# Fitting a helical minibinder to a DUF4240 protein

The surface this binder covers on its target, a DUF4240 domain-containing protein from Pseudomonadota, combines hydrophobic helix and strand residues with a rim of loops. The 66-residue binder meets it mainly through its first helix and the loop leading into it. Every structure and binding outcome here is computed, not measured.

Target sequence: MRKDKITIEDIDTFDDYKMEYVWERTKLDMESRDGWLYLGADASNPSFAKLGLTMGDLISRSYSSGNPNYYLFCAFKCRHDISLNELKIVENNILNRLEDLYRYSDGSTKRMRFYESRILSECFCDVNFIGFFQDLHYEIYENYRSYFVISGMDDGFGGTNGEFVDCLFSSTLSDPHFYRKMIIQY

Starting binder: LNRHGRLNPDEATIASAAFALELTKILFKQAGRSTKYAEEAISRLTKAKTAREARRIVREFLRQVQ

Folding the sequences together gives this model.
Amino acid sequence: MRKDKITIEDIDTFDDYKMEYVWERTKLDMESRDGWLYLGADASNPSFAKLGLTMGDLISRSYSSGNPNYYLFCAFKCRHDISLNELKIVENNILNRLEDLYRYSDGSTKRMRFYESRILSECFCDVNFIGFFQDLHYEIYENYRSYFVISGMDDGFGGTNGEFVDCLFSSTLSDPHFYRKMIIQY
Amino acid sequence: LNRHGRLNPDEATIASAAFALELTKILFKQAGRSTKYAEEAISRLTKAKTAREARRIVREFLRQVQ
Repeated sequence: MRKDKITIEDIDTFDDYKMEYVWERTKLDMESRDGWLYLGADASNPSFAKLGLTMGDLISRSYSSGNPNYYLFCAFKCRHDISLNELKIVENNILNRLEDLYRYSDGSTKRMRFYESRILSECFCDVNFIGFFQDLHYEIYENYRSYFVISGMDDGFGGTNGEFVDCLFSSTLSDPHFYRKMIIQY
Repeated sequence: LNRHGRLNPDEATIASAAFALELTKILFKQAGRSTKYAEEAISRLTKAKTAREARRIVREFLRQVQ
């Protein structure tokens, strides 16, 4: 007889152990009631990007019932003391800036419109996703850093070398630091 | 990175390839297929230094999953 609580040795694989440990930390951040400005991706369309805002459950924003290929690539952490109304203004300004940066050669925007209403959405088509990720971060860092949590890279001497807007990367990414290095500002 | 985090052409190619394989990994997982080769390729891409190396890694991946 022996029916004990699950231990590290009861986990079938080492990957499951590492995943459980990483998942618990990620789960706490995703259940946070802080504000998040998130960047979504479509696994079936590498040229798609979506910008979104939430003041709560990041987990519920990490999937879409209408698009099973949708997932959150990352989420930038807003400061605790910033109101939803302030964040909506910031998001709108960032969307307007990205709309201006992402255009076809004829000048028309890559920011998608809803079919029926023709209202501009939070979605972009035909973009280079990595470039969009970097441009989004750069806009936040340069023009809206006071609304976000800023993190520094450890220089190994108790100080920092380089800054970036604090963000949570999708747990599906094999190496989130590979992408984080792309946004560090020195 | 240079110029406030901008990628040179080799870095941009490597990053785009790594991202594309992350997406492929998700699609394989949804289809119930092994993600082993995608994960191995991503690991090699994150250590790559040139666009030529990145293209070779992707071609090898595509042959492995045929």

## The central face of the first helix

Q: The binder's Ala15 rests against the target's Ile130, Phe178 and Met182. Does tryptophan in place of Ala15 strengthen or weaken the predicted grip?

A: It weakens it greatly, and the mutant has no reliable bound pose. A space that suits a methyl group probably cannot hold an indole ring.

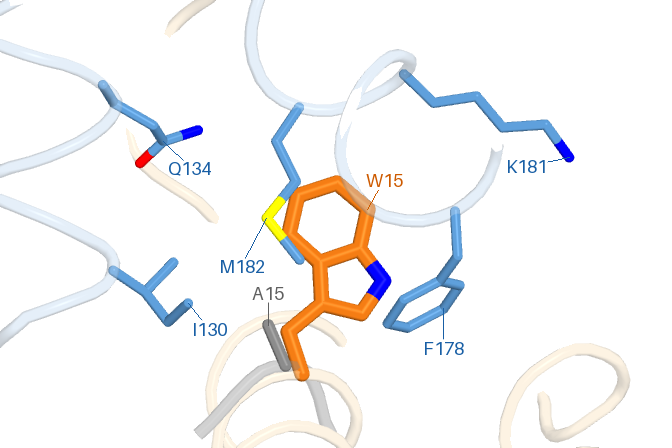
Tryptophan in place of Ala15 near Ile130, Phe178 and Met182, with the old side chain gray, the new one orange and target residues blue. Only one of the repeated predictions is pictured each time, with dashes for its possible hydrogen bonds; the text goes by what most predictions agree on, which may be fewer bonds.

Q: The binder's Ala18 also touches the target's Phe178. Would you keep or drop a mutant with methionine in place of Ala18 and tryptophan in place of Ala15?

A: Drop it; predicted binding suffers badly, again without a dependable pose. The tryptophan does this much alone, so methionine's own effect is unknown.

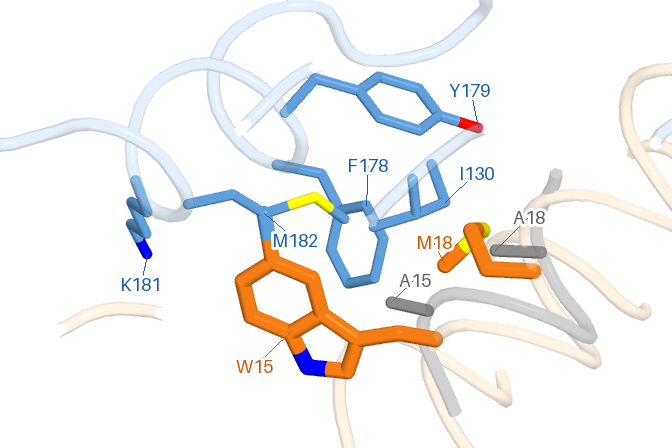
Tryptophan in place of Ala15 and methionine in place of Ala18, near the target's Ile130, Phe178 and Met182.

Q: The binder's Phe19 sits among the target's Pro46, Phe73, Phe129 and Ile130, while its Glu22 and Lys25 hydrogen-bond to the target's Thr172–Ser174 loop. Does binding improve with tyrosine in place of Phe19, valine in place of Glu22 and leucine in place of Lys25?

A: No, predicted binding declines sharply, and the pose is uncertain. Valine and leucine side chains cannot form hydrogen bonds, a plausible cause, though no substitution is tested alone.

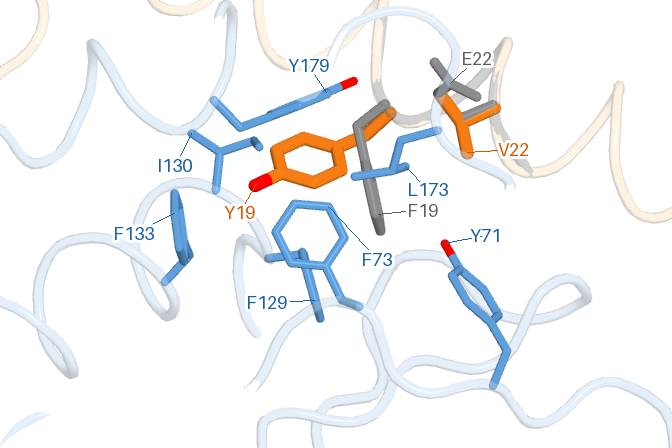
Tyrosine in place of Phe19 and valine in place of Glu22, overlaid on the earlier pose near the target's Phe73, Phe129, Leu173 and Tyr179.

Q: The binder's Leu23 lies against the target's Ala43, Pro46 and Tyr71, its second-helix Thr46 meets the target's Phe178, and its Leu1 has no lasting contact. How does the grip respond to tyrosine in place of both Leu23 and Thr46, with isoleucine in place of Leu1?

A: It is predicted to weaken greatly, with no trustworthy pose. Either new ring might crowd the interface.

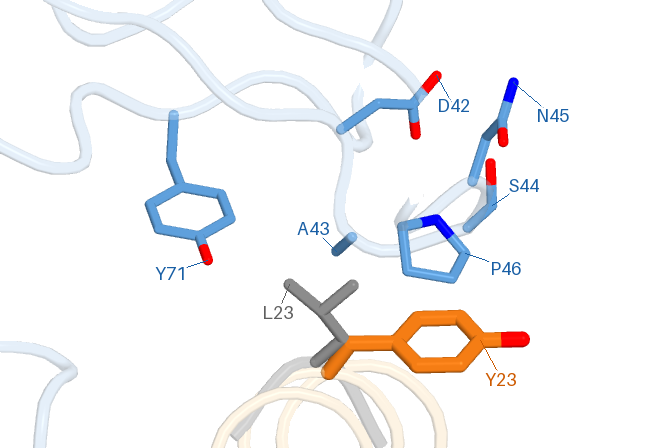
Tyrosine in place of Leu23, near the target's Ala43, Pro46 and Tyr71.

## The two ends of the interface

Q: Late in the first helix, the binder's Gln30 hydrogen-bonds to the backbone of the target's Pro68. Would you keep asparagine in place of Gln30?

A: It makes little difference; predicted binding holds level, and Gln30 stays. The shorter amide keeps that bond and adds one to the target's Asn69, which the binder's Leu27 now touches too. These extra contacts bring no evident benefit.

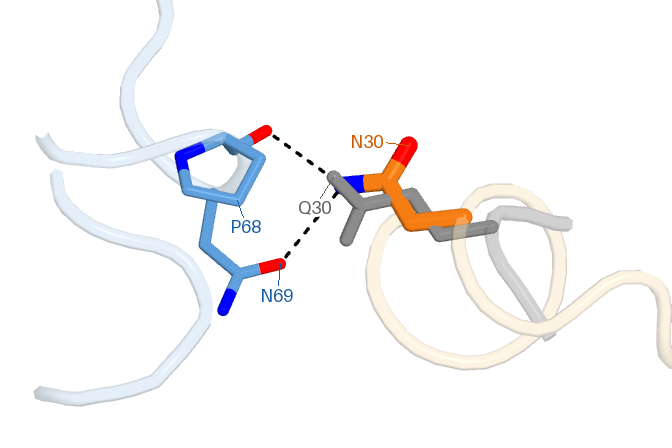
Asparagine in place of Gln30, beside the target's Pro68 and Asn69.

Q: In the binder's leading loop, the Gly5 backbone bonds to the target's Gln134, which Arg6 only grazes. The binder's Ile14 brushes the target's Phe178. Does binding improve with asparagine in place of Gly5, phenylalanine in place of Arg6 and leucine in place of Ile14?

A: No, predicted binding declines. Asn5 keeps the backbone bond, nestles against the target's Met182 and Ile183, and hydrogen-bonds to its Ile184 backbone and Gln185. On the binder, Phe6 finds no steady partner, Leu14 remains marginal, and Leu7 loses the target's Met182. The contacts do not clearly explain the decline.

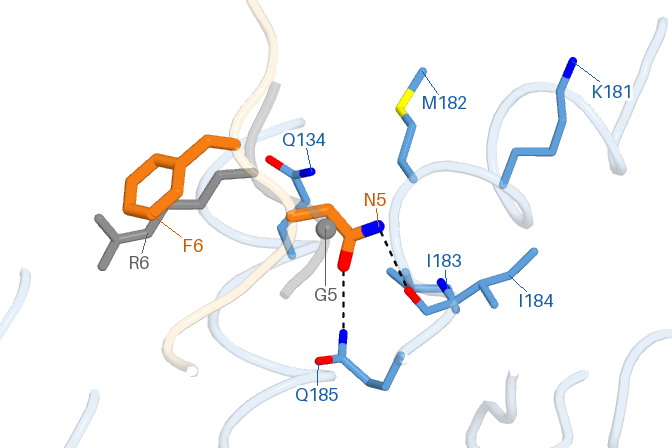
Asparagine in place of Gly5 and phenylalanine in place of Arg6, near the target's Gln134, Met182, Ile184 and Gln185.

Q: The binder's Glu22 touches the target's Leu173 and bonds to its Ser174 backbone, while Gly5 bonds to the target's Gln134. Does aspartate in place of Glu22, with asparagine in place of Gly5, strengthen or weaken the grip?

A: It strengthens the predicted grip, and this mutant becomes the best design so far. Asp22 keeps the old contacts and adds a hydrogen bond to the target's Tyr179, while Asn5 reaches the target's Met182 and Ile184 backbones. The binder's Ala18, Ile26 and Thr46 gain contacts with the target's Tyr179, Thr172 and Asp175 respectively, though Leu7 loses Met182. The shorter acid may let the helix settle closer, but the credit belongs to the pair.

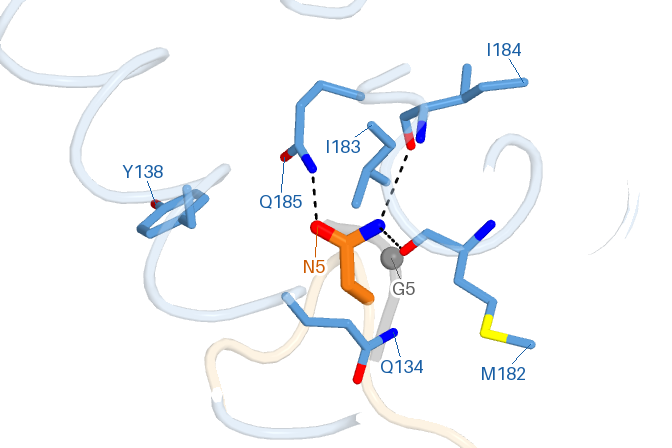
Asparagine in place of Gly5, near the target's Gln134, Met182 and Ile184.

## Along the target's loops

Q: The binder's Asp22 bonds to the target's Ser174 and Tyr179, its Lys25 bonds to the target's Thr172 and Ser174, and its Leu1 is free. Would you keep glutamate in place of Asp22, glycine in place of Lys25 and isoleucine in place of Leu1?

A: Drop them; predicted binding suffers badly. Glu22 adds a bond to Ser174 but loses Tyr179, and neither Gly25 nor Ile1 holds onto the target. The binder's Ala15 and Thr46 also lose the target's Phe178 and Asp175, respectively. Glycine is a likely contributor, since it removes lysine's bonds and tends to destabilize helices.

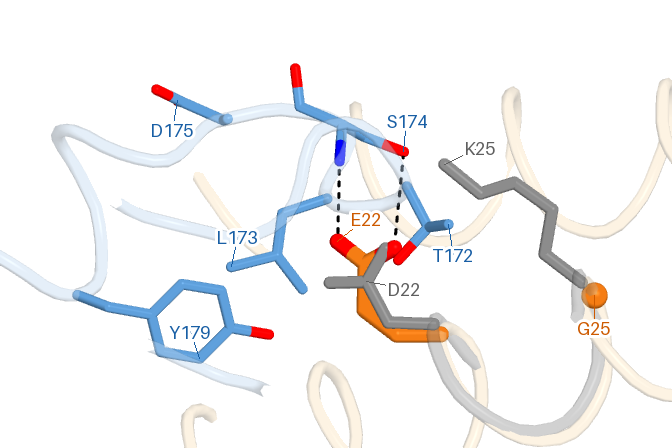
Glutamate in place of Asp22 and glycine in place of Lys25, near the target's Thr172, Ser174 and Tyr179.

Q: The binder's Ser16 skims the target's Asn128, its Ile26 meets the target's Ala43, Tyr71 and Thr172, and its Glu40 has no steady partner. Compared with the best design so far, does binding improve with asparagine in place of Ser16, phenylalanine in place of Ile26 and arginine in place of Glu40?

A: Yes, predicted binding improves, and all three substitutions carry forward. Asn16 hydrogen-bonds to Asn128, and Phe26 keeps isoleucine's partners while extending to the target's Asn69. Arg40 stays clear of the target. The longer amide and broader ring may each help by reaching more of the rim.

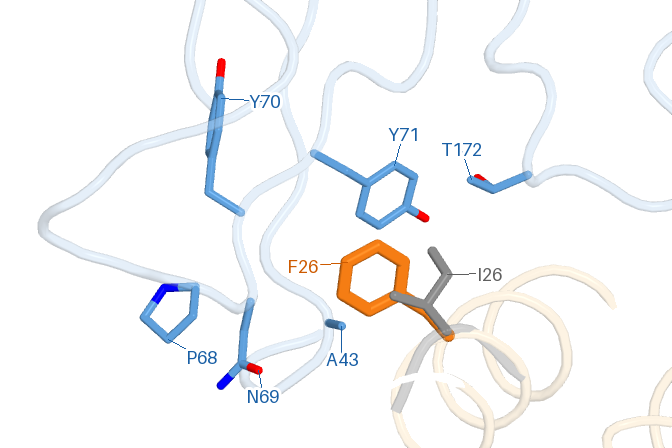
Phenylalanine in place of Ile26, near the target's Ala43, Asn69, Tyr71 and Thr172.

## The leading loop and the helix face

Q: The binder's Asn5 now engages the target's Gln134 and Met182–Gln185 stretch, and its Phe19 fills the hydrophobic pocket by the target's Phe73 and Phe129. What does glutamine in place of both Asn5 and Phe19 do to the grip?

A: It is predicted to weaken it greatly, leaving no credible pose. Swapping a ring for a polar amide in that pocket is the likelier cause, although the longer side chain at position 5 may contribute.

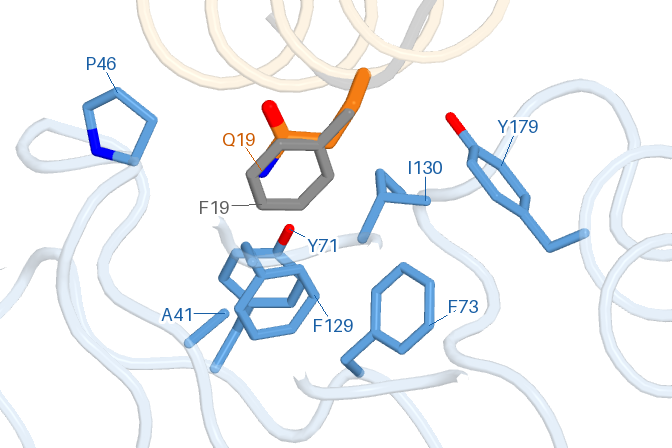
Glutamine in place of Phe19, near the target's Pro46, Phe73, Phe129 and Ile130.

Q: Here the binder's Arg3 leans on the target's Tyr138, forms a salt bridge with its Glu142 and makes a backbone bond to its Gln185. The binder's Leu7 touches the target's Gln134. Would you keep methionine in place of Arg3 with glutamine in place of Leu7?

A: Drop them; predicted binding falls steeply and the pose becomes unreliable. Losing either the charge pair or leucine's nonpolar packing could unsettle the loop.

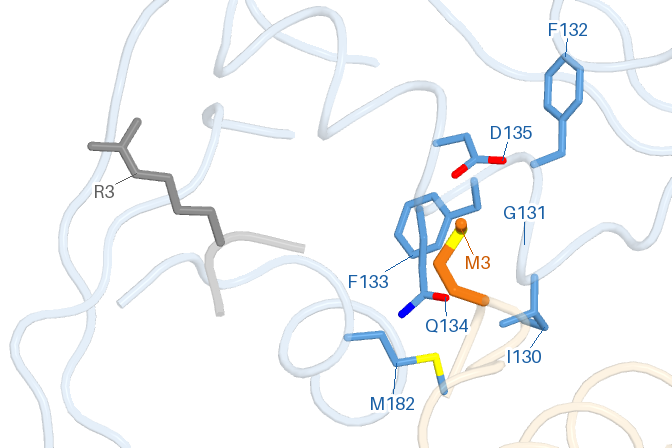
Methionine in place of Arg3, overlaid on the earlier pose near the target's Ile130, Gln134 and Asp135.

Q: The binder's Leu23 still contacts the target's Ala43, Pro46 and Tyr71. Does asparagine in place of Leu23 improve on the best design so far?

A: Yes, predicted binding improves, and Asn23 is kept. It gives up Pro46, retains Ala43 and hydrogen-bonds to Tyr71, while the binder's Phe19 gains the target's Ala41. This lone substitution suggests that a compact polar partner for the tyrosine suits the pocket's edge better than leucine does.

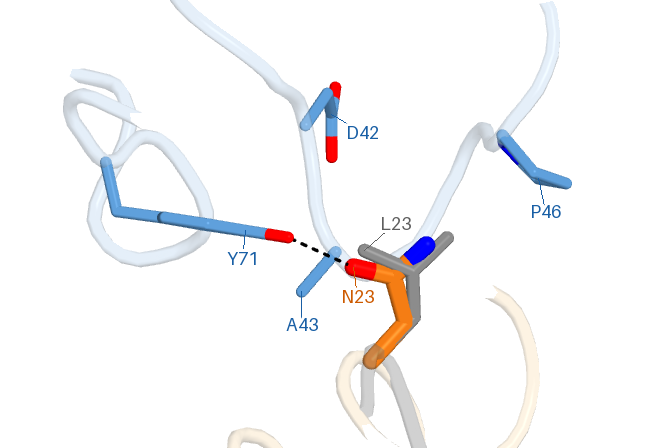
Asparagine in place of Leu23, near the target's Ala43, Pro46 and Tyr71.

Q: The binder's His4 now rests on the target's Tyr138. Does glutamate in place of His4 strengthen or weaken the grip?

A: Neither; the predicted grip is essentially unchanged, and His4 stays. Glu4 leaves Tyr138 and only brushes the target's Gln185, so the histidine contact seems dispensable.

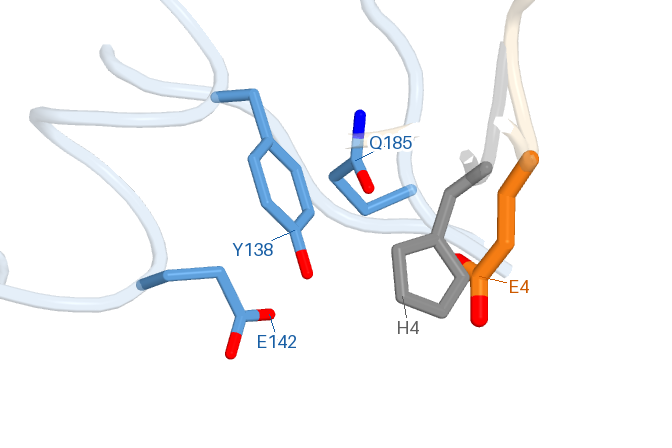
Glutamate in place of His4, near the target's Tyr138, Glu142 and Gln185.

Q: With the binder's His4 on the target's Tyr138 and its Phe19 in the pocket, would you keep tyrosine in place of both?

A: Either way; predicted binding does not shift, and neither substitution carries forward. Tyr4 still meets Tyr138, and Tyr19 retains the pocket contacts except the target's Ala41. The hydroxyl appears tolerable here, which casts more suspicion on the valine and leucine that accompanied it earlier.

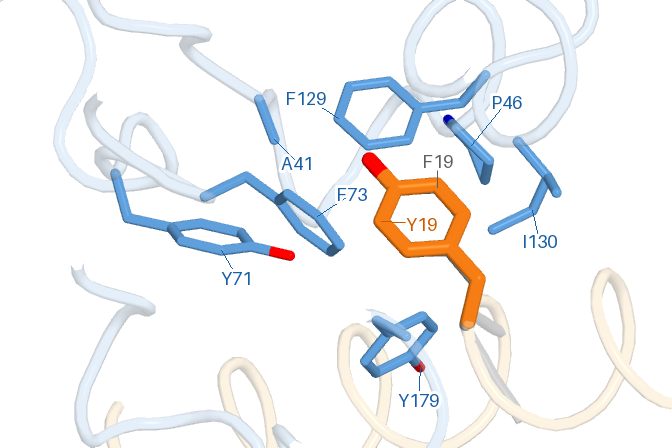
Tyrosine in place of Phe19, near the target's Ala41, Phe73, Phe129 and Tyr179.

Q: The binder's Asn16 bonds to the target's Asn128, and its Ala18 lies against the target's Phe178 with a backbone bond to Tyr179. Does binding improve with aspartate in place of both Asn16 and Ala18?

A: No, predicted binding declines sharply, with no convincing pose. Burying a charge against Phe178 is probably costly, though Asp16 may share the blame.

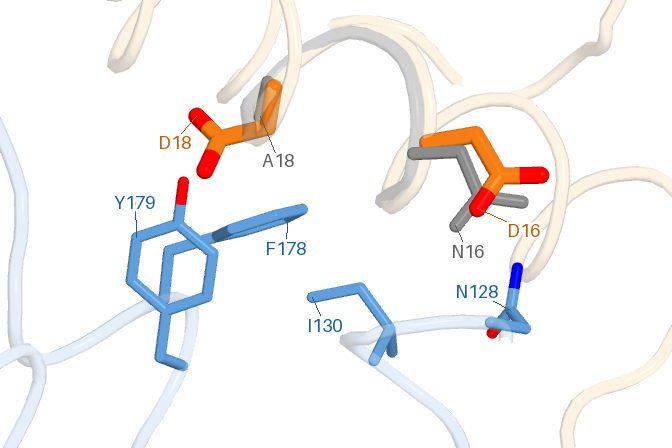
Aspartate in place of Asn16 and Ala18, overlaid on the earlier pose near the target's Asn128, Phe178 and Tyr179.

## The whole interface

The best design overall carries Asn5, Asn16, Asp22, Asn23, Phe26 and Arg40. It has a confidently modelled interface and is predicted to bind far better than the starting binder.

Final binder: LNRHNRLNPDEATIANAAFALDNTKFLFKQAGRSTKYAERAISRLTKAKTAREARRIVREFLRQVQ

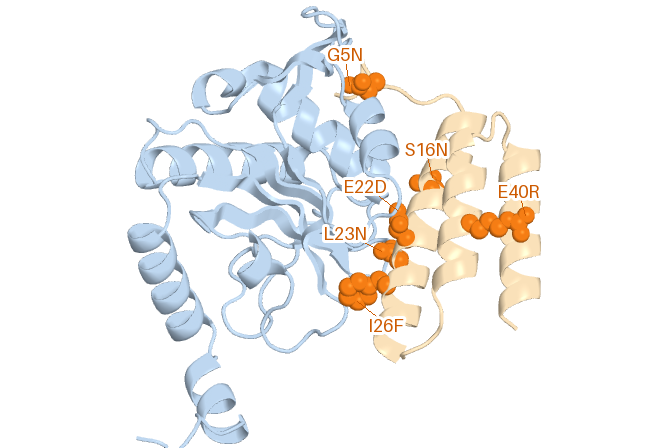
The final complex, with the target pale blue, the binder pale orange and side chains that differ from the start as orange spheres.

The predictions favor a snug hydrophobic center on the binder: alanine at positions 15 and 18 against the target's Phe178, and an aromatic ring at 19 among the target's Pro46, Phe73, Phe129 and Ile130.

Around that center they favor well-placed hydrogen bonds, with the clearest evidence for the binder's Asn23 facing the target's Tyr71. Support for the binder's Asp22 by the target's Ser174 and Tyr179, Asn5 by its Ile184 backbone, Asn16 by its Asn128 and the Phe26 ring by its Tyr71 comes from combined substitutions. So does the case for retaining the binder's Lys25, Arg3 and Leu7. Binder positions 4 and 30 tolerate the changes tried.

The predictions argue against bulk at binder position 15 and, less directly, against charge at 18, a polar amide at 19, tyrosine at 23 or 46, and side chains at 22 and 25 that cannot hydrogen-bond to the target's loop.